# Fitting a helical minibinder to a GreA/GreB N-terminal domain

How do you grip a helical surface that is crowded with charges? That was the chemical problem posed by our target, a transcription elongation factor GreA/GreB N-terminal domain-containing protein from the Microgenomates group. Its site mixed acidic and basic side chains with a few nonpolar ones, and any partner had to repay the cost of stripping water from the charges it covered.

The target sequence: MNKNVKQEKLKLWKKQQAELEEQLSLAMVKKGEAAQEGDLRENAKYQDAAEQADLLSARLNNIQKMIKELEQNG

The starting minibinder, 88 residues long: SKRERKRLLIKIALQALQLIQRLFFRKLKKGGNSEEALKIIEEIDKLLDKIVSFEVEDEDDEDIDEEEEELEEIVSSAFSLAFSFFSQ

Modelled complex:
Amino acid sequence: MNKNVKQEKLKLWKKQQAELEEQLSLAMVKKGEAAQEGDLRENAKYQDAAEQADLLSARLNNIQKMIKELEQNG
Amino acid sequence: SKRERKRLLIKIALQALQLIQRLFFRKLKKGGNSEEALKIIEEIDKLLDKIVSFEVEDEDDEDIDEEEEELEEIVSSAFSLAFSFFSQ
């Protein structure tokens, strides 16, 4: 792989990592707000927010692995 | 329920696309057809963004069915790319 292309992809993935971290933080805030409210609609919102946080966390882990492997093997 | 089914499908689609993306990433590191592999990795990034953006709250049954069809098409497209690329 061309070294310039590798560095460009690392930059893009690190930017995407930062965006996912922000999205995960917002999802965790929504999850906490939903957990404080006690009606049935808020319980569904809690489950949706928790699922969204899980999805974002899984994607973040995948990108972090790819970044780490690419940086380690030059 | 349809809502729970959609949540499960989104999880499965995310896991499947990430697995496929890592297969292309391994090919990229080994140095073969790396320009094509990188393009596909970028396409899968876009599909992953779409999958994560799907909402399930307060959707009616017709909206859920349409999004499930889109999820199936996304996963099918990713598997087709992998099959074509690695079978050559």

Every structure here was computed, and every change in binding is a prediction that nobody measured.

At the start, the binder's first helix ran along the target from D48, past L55 and N62, to N73. Its second helix faced the target's K9, W13 and R59. A script chose the mutations, and each trial was built on and compared with the template, meaning the top design up to that point.

## 1. R7K

R7K was predicted to be neutral. The binder's arginine, in the first helix, had formed a salt bridge with the target's D48. Lysine kept that bridge and also leaned against the target's E51. Either positive side chain apparently suited this acidic patch, and the starting design remained the template.

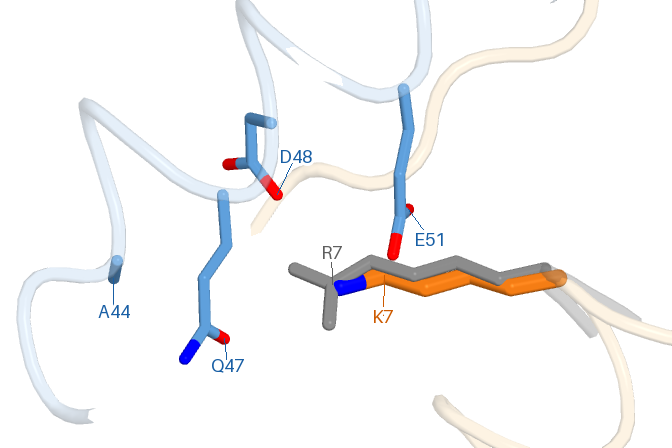
R7K beside target Q47, D48 and E51, with the old side chain in gray, the new one in orange and the target's residues in blue. Throughout, dashed lines are the polar contacts of just the one model drawn; the text goes by what most predictions agree on, which may be fewer bonds.

## 2. E57H

With E57H, the design ranked level with the template. This loop glutamate had rested against the target's D48, acid beside acid, whereas histidine made no lasting contact. Meanwhile the binder's E55 met the target's L55 and came near its E51. One repulsion may simply have replaced another, and the mutation was dropped.

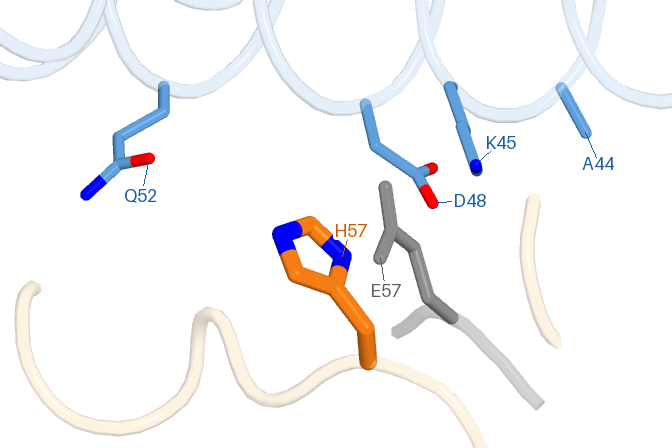
E57H with target A44, K45, D48 and Q52.

## 3. K29I

K29I scored above the template. Near the end of the binder's first helix, lysine had touched the target's N73; isoleucine kept that contact and added L70. A branched hydrocarbon is a natural neighbor for leucine, which probably explains the gain, although the binder's R7 also picked up a hydrogen bond to the target's Q47. This design became the template.

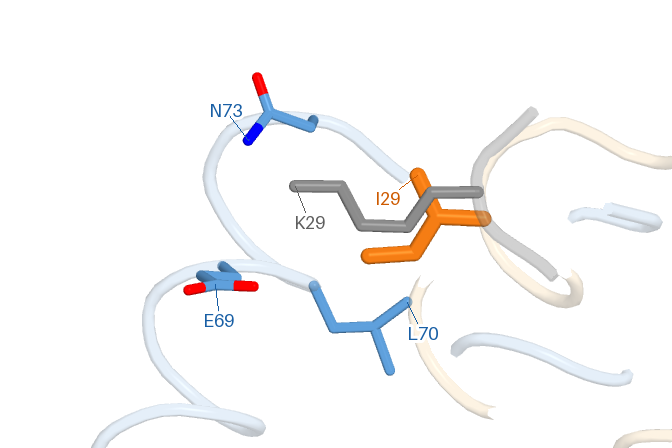
K29I with target E69, L70 and N73.

## 4. Q18R

Q18R was predicted to be strongly deleterious. The glutamine, midway along the binder's first helix, had lain against the target's N62. With arginine, no reliable complex emerged, so there were no new contacts to read. A longer, positive side chain may have been hard to accommodate so near the target's R59. We kept Q18.

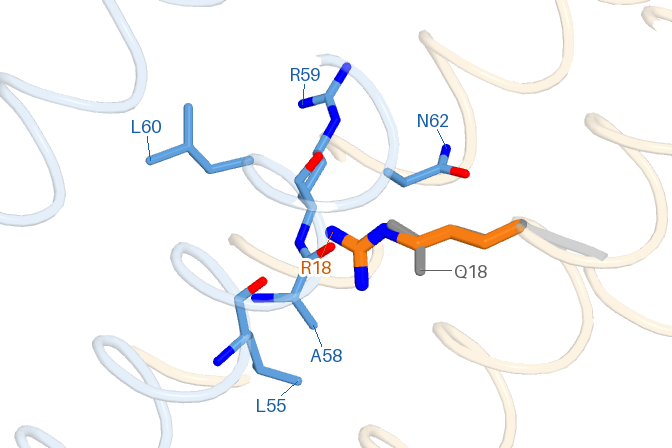
Q18R laid onto the earlier design's pose, with target L55, A58, R59 and N62.

## 5. L48R

The L48R variant ranked far below the template and was discarded. Leucine, in the binder's second helix, had sat against the target's R59, and the variant could not be placed on the target with any certainty. The likely difficulty was forcing one arginine against another, with little room for water to screen the charges.

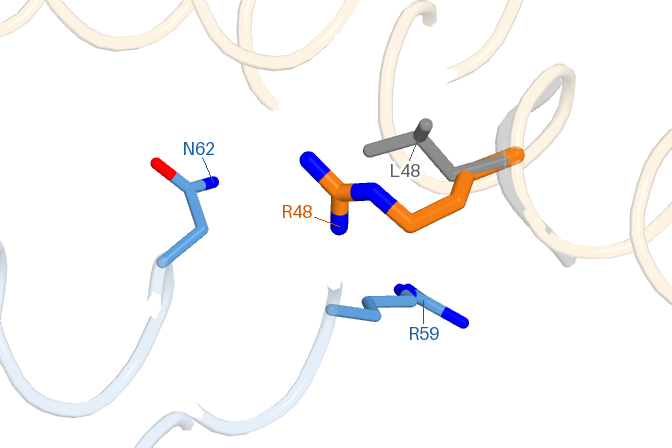
L48R laid onto the earlier design's pose, with target R59 and N62.

## 6. D49I

D49I was predicted to bind more weakly. One position along, the binder's aspartate had formed a salt bridge with the target's R59, which isoleucine only grazed. The binder's L48, V52 and R7 also lost contact with the target's R59, L56 and Q47, respectively. The charge pair may have helped seat the second helix, and D49 stayed.

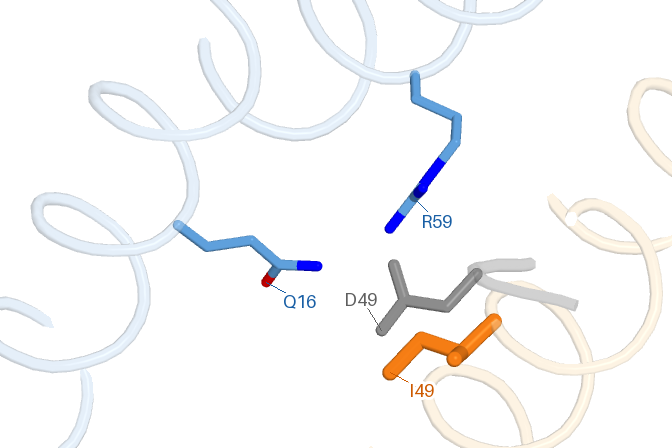
D49I with target Q16 and R59.

## 7. L14N

L14N left the ranking essentially unchanged. In the binder's first helix, leucine had rested on the target's L55, and asparagine did too. You might expect a penalty for setting an amide against a hydrocarbon. Perhaps new contacts offset it, since the binder's Q18 reached the target's R59 and its R22 reached N62. The template kept leucine.

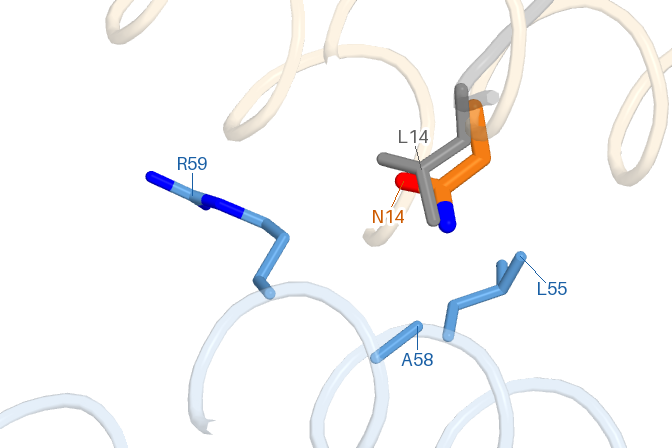
L14N with target L55, A58 and R59.

## 8. I41S

The prediction for I41S was neutral. Isoleucine, in the binder's second helix, had touched the target's W13. Serine instead hydrogen-bonded to the target's K9, while the binder's E42 lost its salt bridge to that lysine. The exchange seemed to come out even, so it was not adopted.

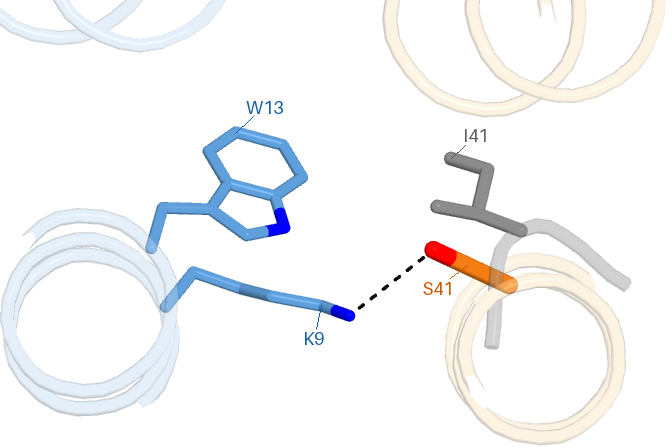
I41S with target K9 and W13.

## 9. I41V

I41V likewise scored on a par with the template. Valine, one carbon shorter, preserved the contact with the target's W13, and the binder's V52 gained one with the target's L55. Taken with the serine result, this suggested that position 41 contributed little through its bulk. Isoleucine remained.

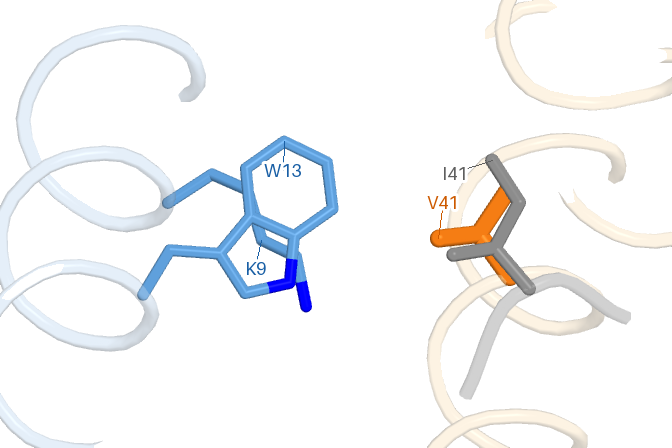
I41V with target K9 and W13.

## 10. L38M

L38M made no appreciable difference to predicted binding. Both leucine and methionine, early in the binder's second helix, lay against the target's K9. Lysine has a hydrocarbon stem beneath its charge, and either side chain could presumably cover it. The template was unchanged.

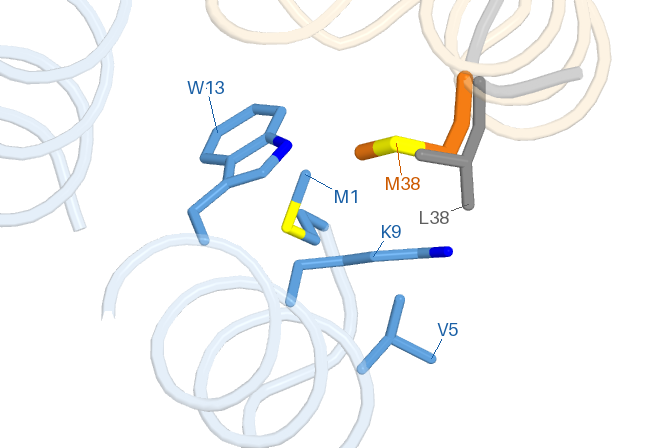
L38M with target M1, V5, K9 and W13.

## 11. L28E

L28E ranked neither higher nor lower. Glutamate, late in the binder's first helix, touched the target's M1 as leucine had. Elsewhere, the binder's K11 and E57 settled against the target's E51 and D48, while its L38 left K9. A contact with a chain terminus, often mobile and wet, probably demanded little of the side chain. L28 was retained.

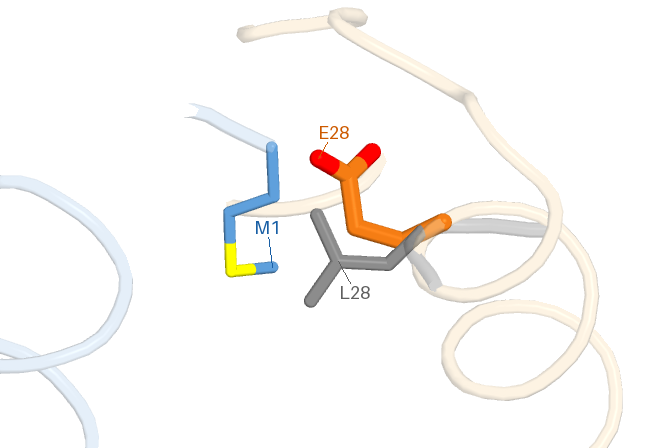
L28E with target M1.

## 12. F25D and L28F

Together, F25D and L28F scored far below the template. The binder's F25 had nestled among the target's W13, M66, E69 and L70, with L28 against M1, but the double mutant yielded no trustworthy arrangement. Aspartate would have brought a charge into a largely nonpolar patch, next to a glutamate. That made it the likelier culprit, although neither mutation was tested alone. Both were dropped.

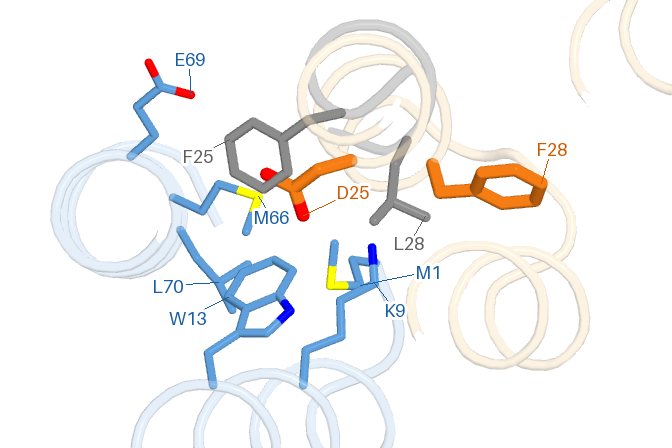
F25D and L28F with target M1, W13, M66, E69 and L70.

## 13. F25L

F25L was predicted to bind more tightly. Leucine kept the ring's contacts with the target's W13, M66 and E69, while giving up L70. The binder's R22 now reached the target's M66, and its K11 formed a salt bridge with D54, though its R7 lost the hydrogen bond to Q47. A smaller, still nonpolar side chain may have let the helix settle more comfortably. The template now carried K29I and F25L.

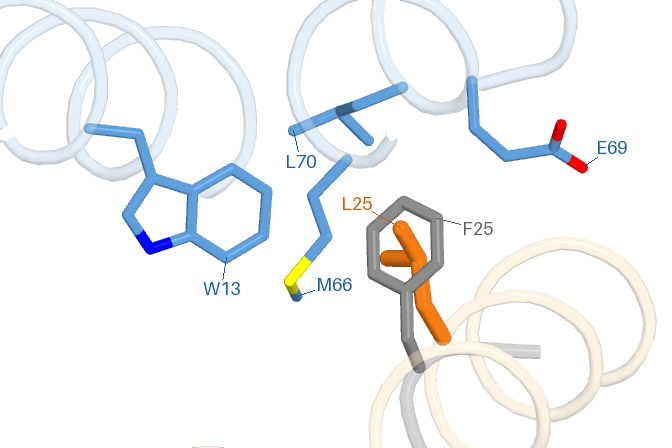
F25L with target W13, M66, E69 and L70.

## 14. R22Q and I41W

The pair R22Q and I41W ranked much lower. The binder's R22 had hydrogen-bonded to the target's N62 and lain along M66 and K65, despite sharing the lysine's charge. Glutamine kept only the hydrogen bond. At binder position 41, tryptophan pressed against the target's W13 and M66, which isoleucine had merely brushed.

The contacts did not readily explain so large a fall. Losing arginine's reach or crowding in a bulky ring could each have contributed, and neither mutation was carried forward.

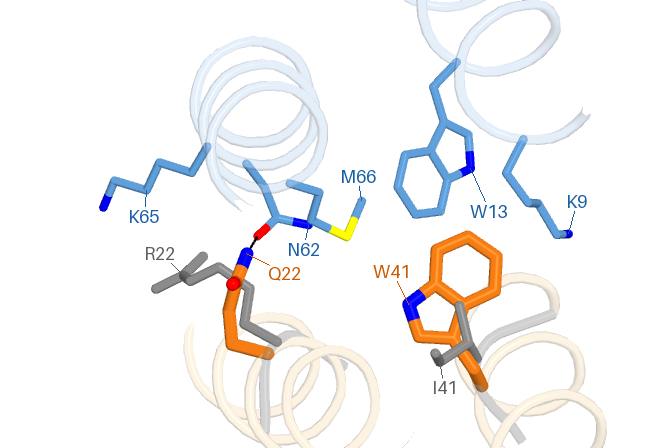
R22Q and I41W with target W13, N62, K65 and M66.

## 15. D45N

D45N was computed to be neutral. In this template, the aspartate on the binder's second helix hydrogen-bonded to the target's Q16 and formed a salt bridge with R59. Asparagine hydrogen-bonded to both, suggesting that a polar group sufficed. The binder's K11, R22 and R26 lost links to the target's D54, M66 and E69, respectively, at no evident cost. We kept D45.

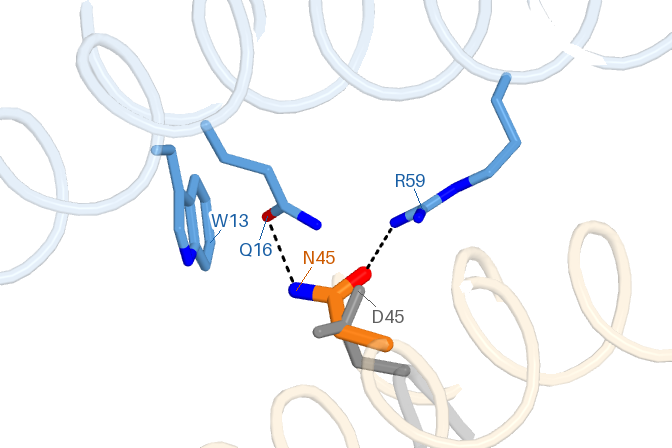
D45N with target W13, Q16 and R59.

## 16. K11R

For K11R, the ranking held steady. The lysine in the binder's first helix had paired with the target's D54. Arginine's broad charged group bridged both E51 and D54, while the binder's R22 slipped off the target's M66. As at position 7, either positive side chain seemed adequate, and lysine stayed.

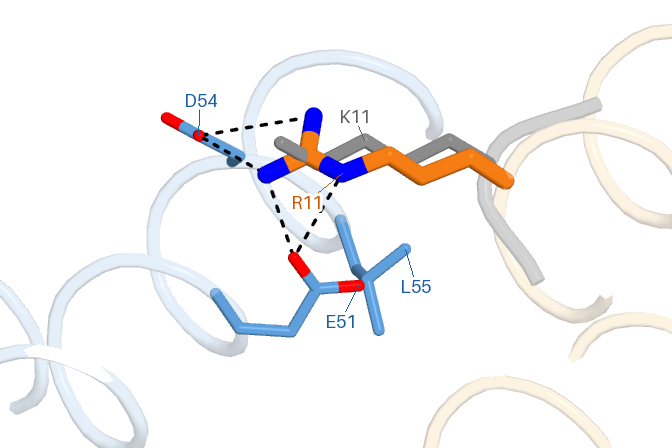
K11R with target E51, D54 and L55.

## 17. L48I and V52I

L48I with V52I was predicted to be beneficial. In the binder's second helix, L48 had only skimmed the target's R59 and N62, and I48 made no persistent contact. V52 had touched the target's R59, and the longer I52 reached L55 as well.

The binder's Q18 also gained a hydrogen bond to the backbone of the target's A58, and its E55 met E51, while its D45 lost the salt bridge with R59. Fuller coverage of the target's L55 was a plausible reason for the gain, but the two mutations were never separated. Both were kept.

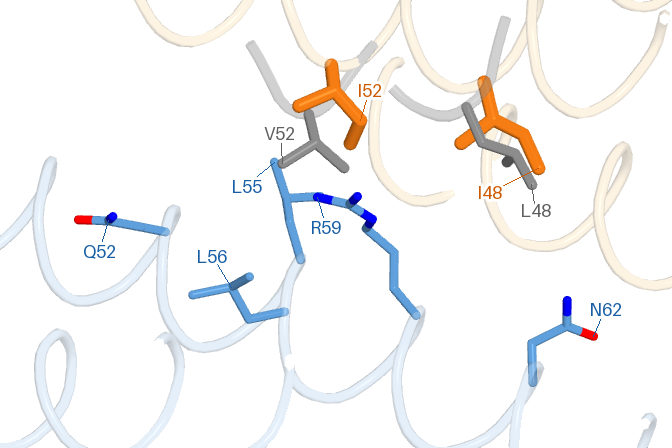
L48I and V52I with target Q52, L55, L56, R59 and N62.

## What this target wants from a binder

That last template was the best design overall. Carrying F25L, K29I, L48I and V52I, it ranked far above the start, with a confidently modelled interface.

The final sequence: SKRERKRLLIKIALQALQLIQRLFLRKLIKGGNSEEALKIIEEIDKLIDKIISFEVEDEDDEDIDEEEEELEEIVSSAFSLAFSFFSQ

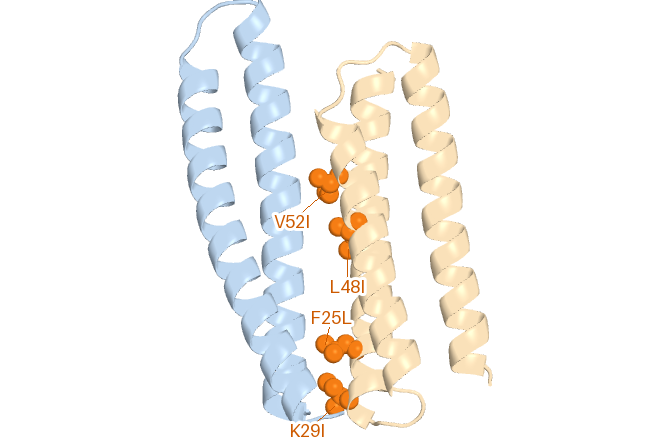
The whole final complex, with the target in pale blue, the binder in pale orange and the side chains that differ from the start as orange spheres.

So what did the predictions favor? First, they favored moderately sized nonpolar side chains over the target's nonpolar patches: binder L25 against W13 and M66, and I29 against L70. The binder's I10, L14 and I52 covered the target's L55, although position 14 tolerated asparagine.

Second, they favored designs that kept a polar middle, with binder Q18, Q21 and R22 around the target's N62 and an aspartate at binder position 49. At the target's acidic D48, E51 and D54, lysine or arginine served equally at binder positions 7 and 11. Binder positions 28, 38, 41, 45 and 57 accepted the single mutations tried, without gain.

Finally, the predictions argued against arginine at binder positions 18 and 48, near the target's R59, and against isoleucine at 49. They also disfavored F25D with L28F and R22Q with I41W, though only as pairs. Extra salt bridges did not guarantee progress here: each step up in predicted binding came with a change from one side chain to a branched, nonpolar one.